# Reading a minibinder's interface with a CpXC domain protein

The starting design is a 63-residue minibinder that lays two helices against a CpXC domain-containing protein from Acetobacterium. The target sequence may represent just one domain.

Target: MNPIICPKCGSENTIVNFDSKALYTDVSRKIRNQDDTSLLTNPFYHCNHCKKNFGRDYRHLEKSTIRIDVNTYKTGTVSQTITFYKTTSGATFEGPFQCYYPDLPELYFNQEDCSRFLKDFYKLNIIDWELDYGEVGSSHAFGWDLTIKFEDLQTFQSKGNDFYPPYWNGLMDLFISFGLPNIMNELGQNFL

Starting design: RTFEEYIEQFLERLFANRPGEEAIAIFRRSFRSYLERHPERREELLALLREAARRRGLRVEEA

Folding the sequences together gives this model.
């Protein structure tokens, strides 16, 4: 049995919140600040280490997501970006592209693939990640950022340098489960 | 070459993470638009798919 891990600090010291209204929400509100956790749904979990709540019903965010960009980079090199975007019939993935792979195909997902991806994506508690995982003393040798764009034109952003959210490997595994490469692999060396 | 290596790795990841029939279906759907723009690569991609499936005891039905 895997513990429920806090997306902010990585602690396994978490408990279930005892709130019966957890799934009832008005999701027309825009995502502006991940610290504003009281506005959409009651969070399912509480972290006893960092005192933050996390884990929610994300179904409205799944439906309103129109674009996701996940970027990794190493200082002085070309970045690698995977882009998801919805289409009228499903979704398209693009990337990662390197200069010696100019012909790499875009990938099409149908409606069922798109829905499954978005459901699994939000199960990583993305909206509850910190805005910045960089810390004092970071080398800034490696970085990443994630951006989500919604139908109402609001965005969510999270980034880091040398440090990653606890669910980062889950995100990489999600991409791999759809055939996409692991964008952490020496930033493209596996294509040489 | 890089294109063949990309497709082989894509297939390896799909077959490692999904039931084989589902992996085949996802692959066919994922490259449909690309193959409309690049019909000259169709036999190459199908050959790579058939080889990956065959190694796992699966048969790829004709399109």
């Amino acid at each position: 049995m895997n513990p429920i891990i806090c997306p902010k600090c990585g602690s396994e010291n978490t408990i279930v919140n005892f709130d019966s209204k957890a799934l009832y929400t008005d999701v027309s509100r825009k995502i502006r600040n991940q610290d504003d956790t009281s506005l959409l749904t009651n969070p399912f979990y509480h972290c006893n280490h960092c005192k933050k709540n996390f884990g929610r019903d994300y179904r409205h965010l799944e439906k309103s997501t129109i674009r996701i960009d996940v970027n990794t980079y190493k200082t002085g090199t070309v970045s690698q970006t995977i882009t998801f975007y919805k289409t009228t019939s499903g979704a398209t993935f693009e990337g990662p592209f390197q200069c010696y792979y100019p012909d790499l195909p875009e990938l099409y997902f149908n409606q069922e693939d798109c829905s499954r991806f978005l459901k699994d994506f939000y199960k990583l508690n993305i909206i509850d990640w910190e805005l910045d995982y960089g810390e004092v003393g970071s080398s800034h040798a490696f970085g990443w950022d994630l951006t989500i764009k919604f139908e109402d034109l609001q965005t969510f952003q999270s980034k880091g340098n040398d440090f990653y959210p606890p669910y980062w490997n889950g995100l990489m595994d999600l991409f791999i489960s759809f055939g996409l490469p692991n964008i952490m692999n020496e930033l493209g060396q596996n294509f040489l | 070459r890089t294109f063949e290596e990309y497709i082989e790795q894509f297939l390896e990841r799909l077959f490692a993470n999904r039931p084989g029939e589902e992996a085949i279906a996802i692959f066919r759907r994922s490259f449909r638009s690309y193959l409309e723009r690049h019909p000259e690569r169709r036999e190459e991609l199908l050959a790579l798919l058939r080889e990956a499936a065959r190694r796992r005891g699966l048969r790829v039905e004709e399109a």

The binder's helix 1 lies along the target's Ile176 to Pro181 stretch, where a helix runs into a loop. Helix 2 follows the target's Pro105 and the strand from Leu107 to Phe109, and forms salt bridges with Glu106, Asp113 and Arg116.

All structures and binding outcomes here are computed predictions, not measurements. Each step alters the current lead, the best design so far, and is judged against it. Substituted residues always belong to the binder.

## The Leu107 strand and the Gly179 loop

Step 1. In helix 2, Phe31 packs against the target's Pro105 and Leu107, while Arg37 pairs with its Glu106. What does Phe31→Glu + Arg37→Glu do?

Result: The variant is a far poorer predicted binder, with no reliable pose. One substitution puts charge on a nonpolar patch and the other sets an acid opposite an acid. Either or both could be responsible.

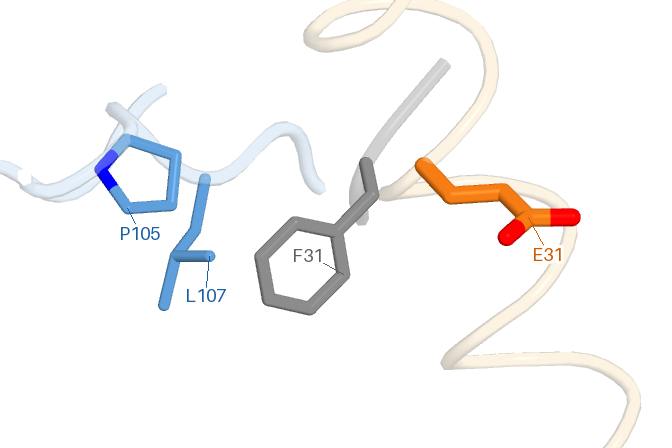
Phe31→Glu, overlaid on the earlier pose near Pro105 and Leu107, with the old side chain gray, the new one orange and target residues blue. The close-ups each come from a single predicted structure, whose polar contacts are dashed; the text counts only contacts that most of the models share.

Step 2. Arg13 in helix 1 lies against the target's Ile176, Gly179, Leu180 and Pro181, hydrogen bonding to the backbone of Gly179 and Leu180. How does Arg13→Lys fare?

Result: This is a much poorer predicted binder, and it cannot be placed with confidence. Lysine keeps the charge, so the loop probably needs arginine's reach and its flat guanidinium group, which can donate several hydrogen bonds at once.

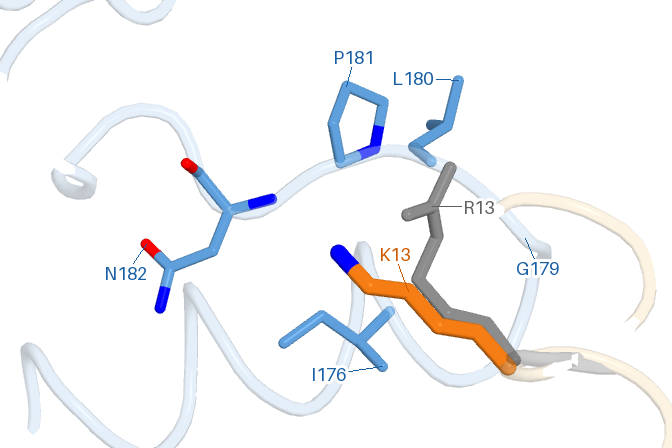
Arg13→Lys, overlaid on the earlier pose beside the target's Ile176 and Gly179 to Asn182.

Step 3. Phe31 rests on the target's Pro105 and Leu107. What follows from Phe31→Trp?

Result: A better predicted binder emerges and becomes the current lead. Trp31 keeps the same partners, and the binder's Ile26 now meets the target's Phe109. The broader ring may cover the nonpolar patch more fully.

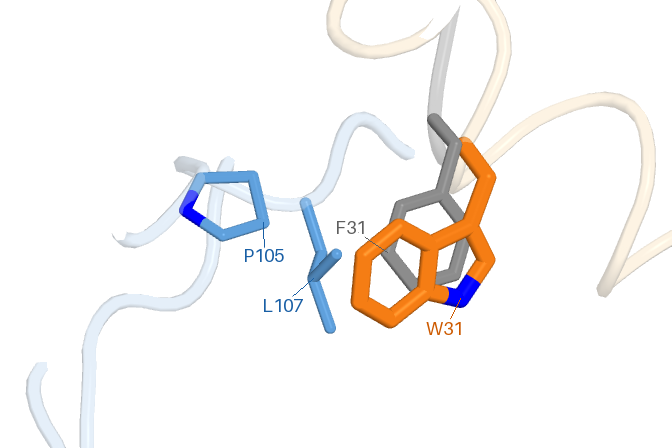
Phe31→Trp with the target's Pro105 and Leu107.

Step 4. Ile26, in helix 2, now touches the target's Phe109. What is the effect of Ile26→Leu?

Result: The design is a better predicted binder and takes over as the current lead. Leu26 still packs on Phe109, while the binder's Arg18 loses contact with the target's Phe178. These contacts do not explain the gain, though leucine generally suits a helix better than isoleucine.

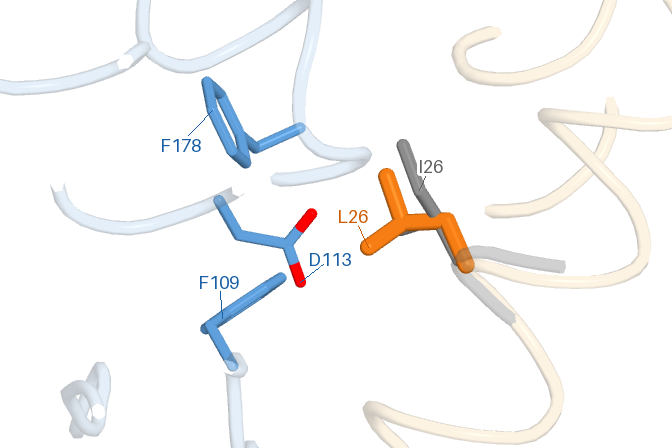
Ile26→Leu near the target's Phe109, Asp113 and Phe178.

Step 5. Phe10 of helix 1 sits against the target's Leu107 and Gly179. How does Phe10→Met compare?

Result: It is a far poorer predicted binder, lacking a dependable pose. Methionine is also nonpolar but more flexible, so in this particular design the rigid ring may help settle helix 1 on the target.

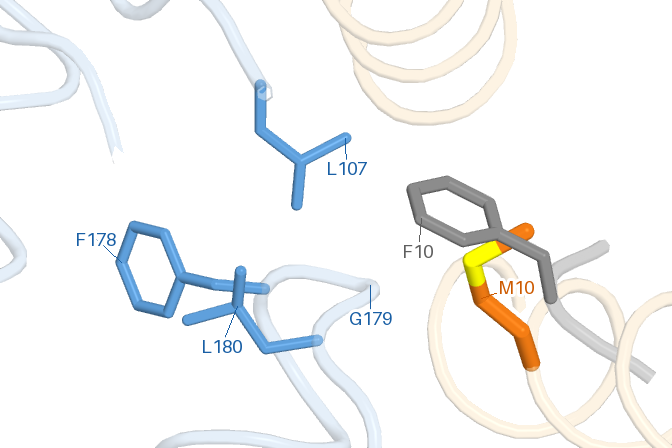
Phe10→Met beside the target's Leu107 and Phe178 to Leu180.

Step 6. In the current lead, Tyr6 of helix 1 only grazes the target's Gly95, Pro96 and Pro181. What happens with Tyr6→Ala?

Result: The substitution gives a poorer predicted binder. Ala6 makes no lasting contact, and the binder's Arg1 loses a salt bridge to the target's Glu186. New packing of the binder's Phe3 on Leu104 and Leu26 on Phe178 does not compensate. Even a lightly touching ring may help position the helix.

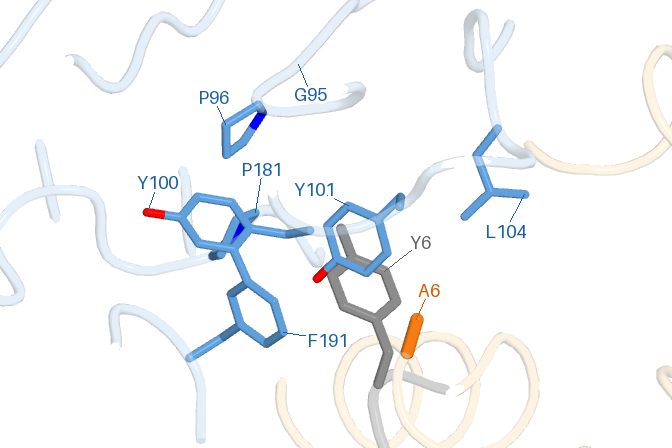
Tyr6→Ala amid target residues including Gly95, Pro96, Leu104 and Pro181.

## Around Arg116 and Ser177

Step 7. Glu22 of helix 2 forms a salt bridge with the target's Arg116. Where does Glu22→Phe leave the design?

Result: It ends up a much poorer predicted binder. Phe22 packs against Arg116, and the binder's Tyr34 and His38 reach the target's Asp103. A ring can stack on arginine, but here that seems a weak replacement for an opposite charge.

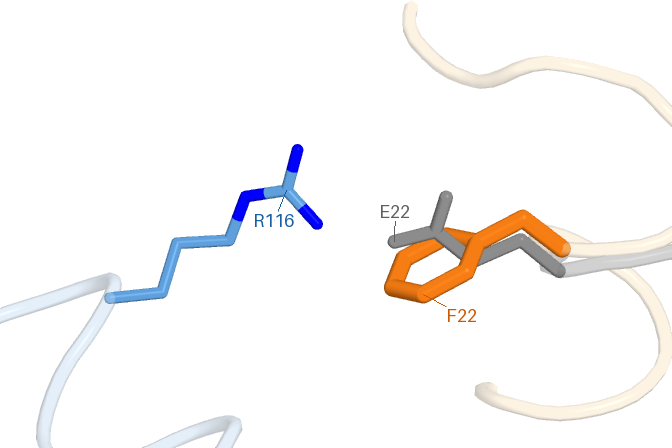
Phe replacing Glu22 next to the target's Arg116.

Step 8. Leu14, in helix 1, nestles against the target's Phe178 and Gly179. What comes of Leu14→Phe?

Result: A far poorer predicted binder results, with no trustworthy pose. Both side chains are hydrophobic, so the likely problem is shape: a rigid ring may not fit so close to the target's backbone.

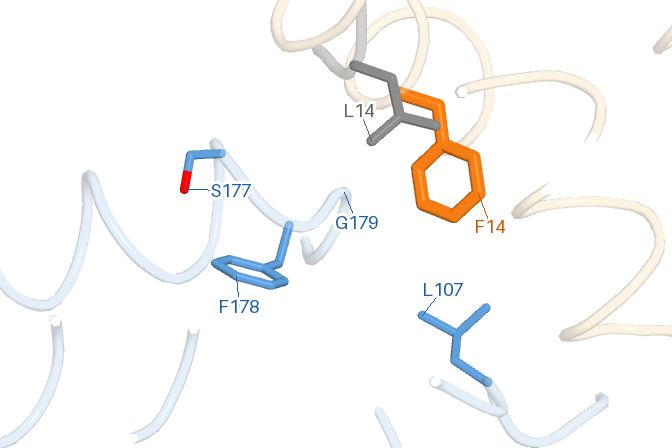
Leu14→Phe near the target's Leu107 and Ser177 to Gly179.

Step 9. Arg18, in the loop between helices 1 and 2, hydrogen bonds to the backbone of the target's Ser177 and lies near the like charge of its Arg116. What does Arg18→Leu bring?

Result: The variant is a markedly poorer predicted binder. Leu18 merely brushes Ser177 and has no side-chain donor to offer it. The lost hydrogen bond apparently outweighs any relief from charge repulsion.

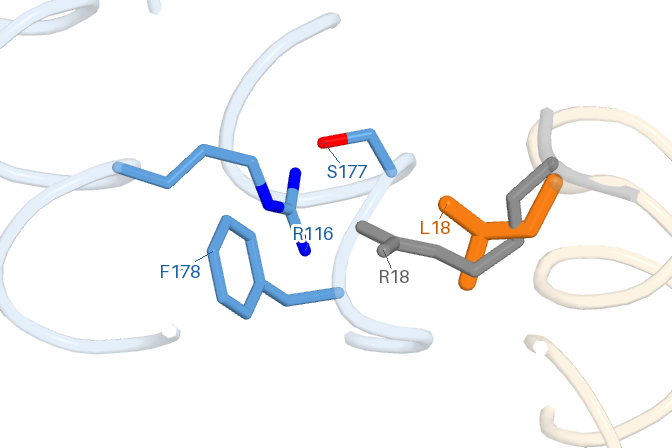
Arg18→Leu with the target's Arg116, Ser177 and Phe178.

## Near Tyr108 and Phe178

Step 10. Ser30 in helix 2 touches the target's Phe109 and shares a backbone-to-backbone hydrogen bond with its Tyr108. How does Ser30→Gln perform?

Result: This is a better predicted binder, and it becomes the current lead. Gln30 keeps both interactions, adds packing on Leu107 and hydrogen bonds to the backbone of Phe178, although the binder's Leu26 lets go of Phe109. Glutamine's length probably lets it link the strand to the neighbouring helix end.

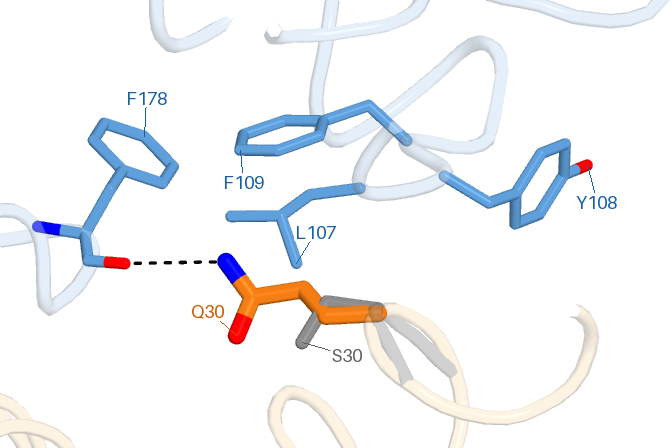
Ser30→Gln among the target's Leu107, Tyr108, Phe109 and Phe178.

Step 11. Arg32, also in helix 2, has no persistent contact with the target. What is the outcome of Arg32→Ala?

Result: The design is about as good a predicted binder as the current lead, which stays. Ala32 makes no steady contact either, so the side chain seems to contribute little here.

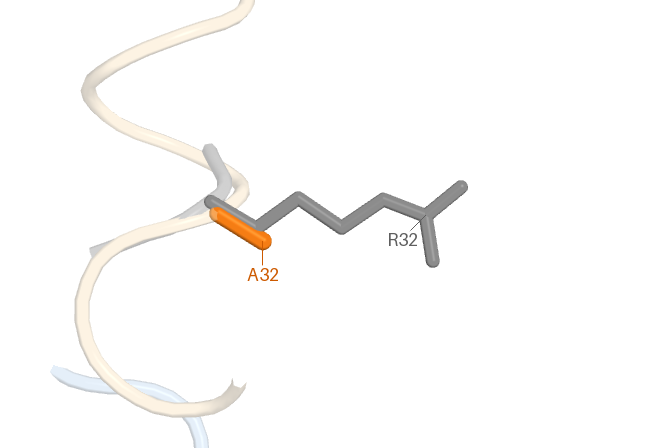
Arg32→Ala, with no target residue close enough to be drawn.

Step 12. Leu14 packs against the target's Phe178 and Gly179. How does the design respond to Leu14→Ser?

Result: It becomes a far poorer predicted binder, and its pose shifts. Ser14 only skims Ser177. The binder's Phe10 leaves Leu107 for Ser177 and Arg13 loses its hold on Gly179, while Tyr6 bonds to the Gly179 backbone and Gln9 meets Ile176. Taken with the phenylalanine variant, this suggests that a medium-sized nonpolar side chain keeps helix 1 in register.

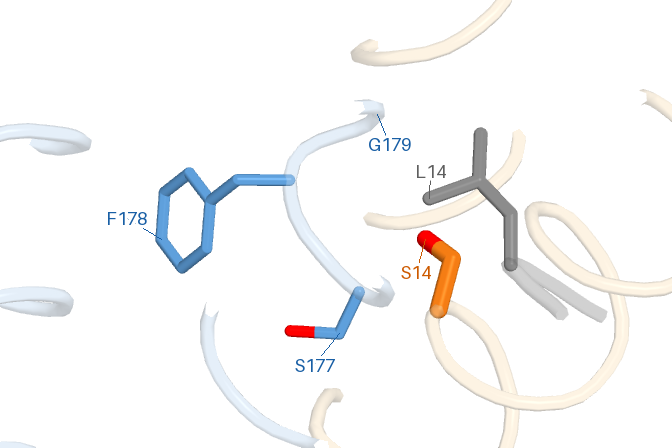
Leu14→Ser beside the target's Ser177, Phe178 and Gly179.

## The Pro105 edge and the wider interface

Step 13. Tyr34 of helix 2 lies on the target's Pro105. What does Tyr34→Asp do?

Result: The substitution makes a much poorer predicted binder, whose placement is uncertain. Short, charged aspartate offers proline little to pack against, and it may be repelled by the target's nearby Asp103.

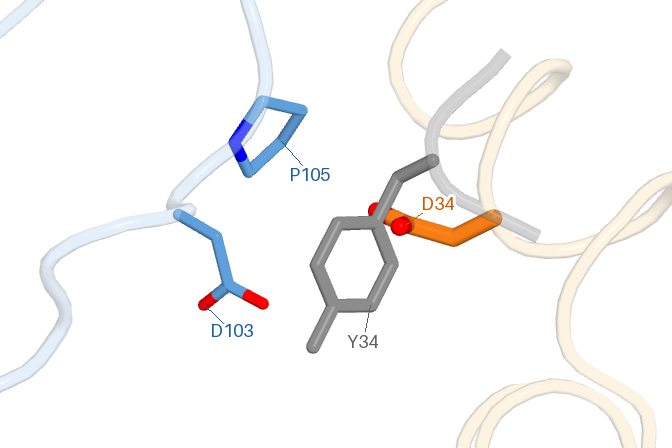
Tyr34→Asp, overlaid on the earlier pose near the target's Asp103 and Pro105.

Step 14. Starting again from Tyr34 on the target's Pro105, how does Tyr34→His compare?

Result: It is neither a better nor a poorer predicted binder, and the current lead is retained. His34 still packs on Pro105, and the binder's Phe3 picks up the target's Leu104. A smaller, largely neutral ring appears sufficient to cover the proline.

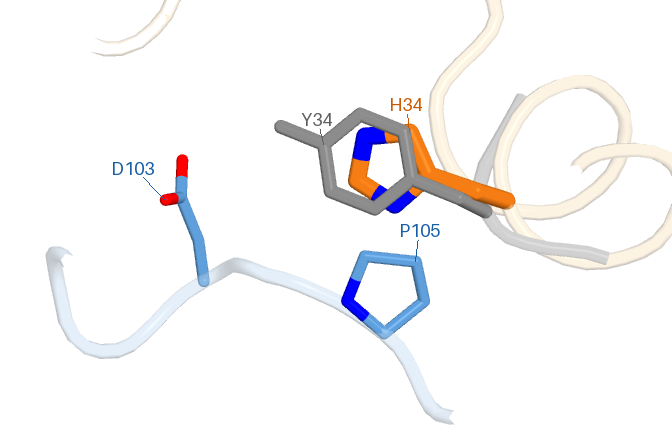
Tyr34→His with the target's Asp103 and Pro105.

Step 15. Gln30 packs on the target's Leu107 and Phe109 and bonds to the backbone of Tyr108 and Phe178. Arg37 now touches the target's Pro105 and Glu106 only lightly. What follows from Gln30→Asn + Arg37→Glu?

Result: Together they yield a far poorer predicted binder. Asn30 keeps the packing but loses both hydrogen bonds, and Glu37 has no stable contact. Asparagine may be too short, and glutamate may be repelled by Glu106. Neither is tested alone, so their shares are unknown.

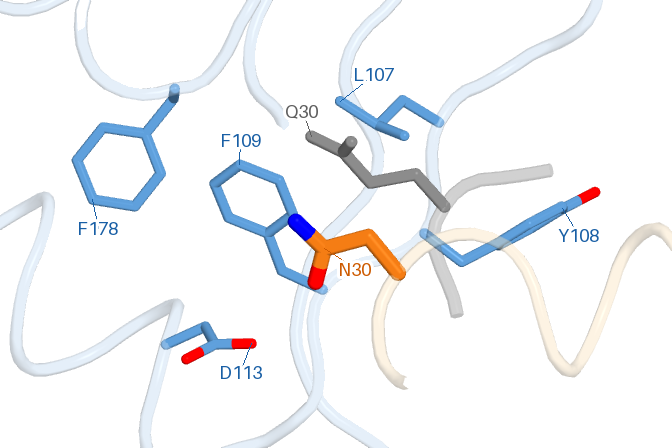
Gln30→Asn near the target's Leu107, Tyr108, Phe109 and Phe178.

Step 16. At the binder's N-terminus, Arg1 bonds through its backbone to the target's Tyr101, pairs with Glu186 and packs on Phe191. Phe10 rests on the target's Leu107 and Gly179. How does Arg1→Met + Phe10→Met fare?

Result: The variant is a comparable predicted binder, so the current lead is unchanged. Met1 just brushes Tyr101, while Met10 keeps phenylalanine's partners. Methionine can therefore serve at position 10, in contrast to step 5. Gln30, Met1 or both may account for the difference.

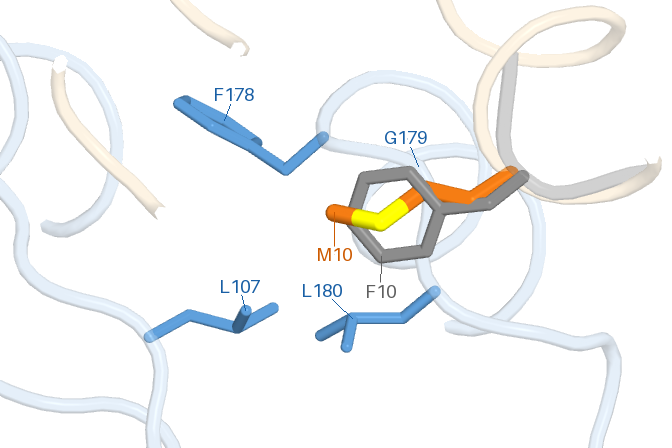
Phe10→Met with the target's Leu107 and Phe178 to Leu180.

Step 17. Glu22 is salt bridged to the target's Arg116. What is the effect of Glu22→Ile?

Result: A far poorer predicted binder comes out, without a convincing pose. An aromatic and an aliphatic replacement both fall short here, which points to the negative charge as the useful feature.

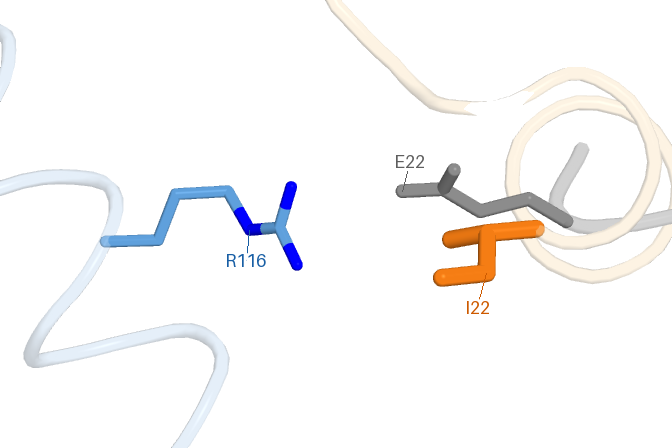
Glu22→Ile opposite the target's Arg116.

Step 18. Arg1 contacts the target's Tyr101, Glu186 and Phe191, and Tyr34 covers its Pro105. What happens with Arg1→Met + Tyr34→Leu?

Result: The pair gives a better predicted binder, which becomes the current lead. Met1 keeps only the backbone bond to Tyr101, and Leu34 stays on Pro105. The binder's Phe3 and Trp31 now pack on the target's Leu104, and Arg32 reaches its Tyr108. The binder may sit more snugly along this edge, but neither substitution can be credited alone.

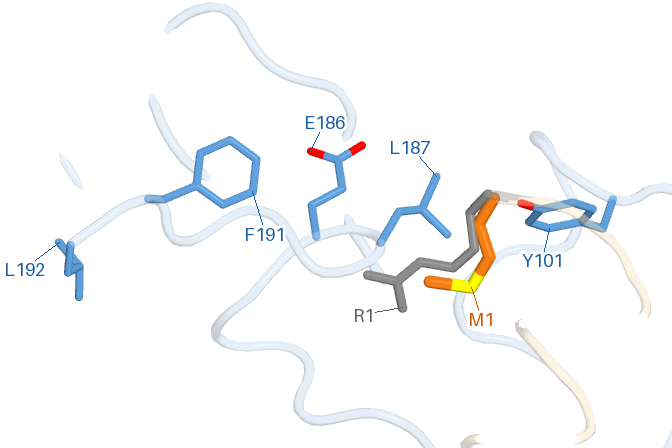
Arg1→Met near the target's Tyr101, Glu186 and Phe191.

## The whole interface

The best design overall comes from step 18 and carries Arg1→Met + Ile26→Leu + Ser30→Gln + Phe31→Trp + Tyr34→Leu. It is a far better predicted binder than the starting design, and its interface is modelled with confidence.

Final design: MTFEEYIEQFLERLFANRPGEEAIALFRRQWRSLLERHPERREELLALLREAARRRGLRVEEA

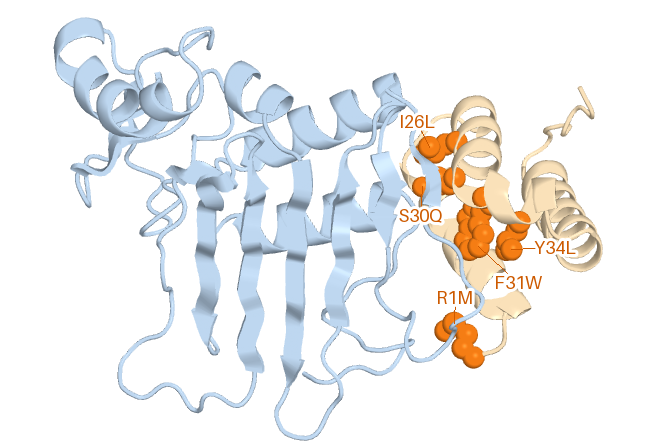
The final complex, with the target pale blue, the binder pale orange and side chains that differ from the start as orange spheres.

## What this target wants from a binder

The predictions favor nonpolar cover over the target's Leu104, Pro105, Leu107 and Phe109. On the binder, that means a broad aromatic ring at position 31, with tryptophan ahead of phenylalanine, and an uncharged packing residue at 34, where tyrosine, histidine and leucine all serve. Leucine is preferred to isoleucine at 26. Glutamine at 30 adds both packing and a hydrogen bond to the target's backbone.

Along the target's Ile176 to Pro181 stretch, the predictions favor close fit and hydrogen-bond donors: leucine at binder position 14 and arginines at 13 and 18. Phenylalanine is the safer choice at 10, since methionine is tolerated in only one of the two settings tried, and tyrosine does better than alanine at 6. Position 22 should offer an acid to the target's Arg116.

The predictions argue against lysine at 13, a ring or a small polar residue at 14, the hydrophobic replacements tried at 18 and 22, and aspartate at 34. Glutamate at 31 or 37 and asparagine at 30 also look unpromising, though they appear only in paired substitutions.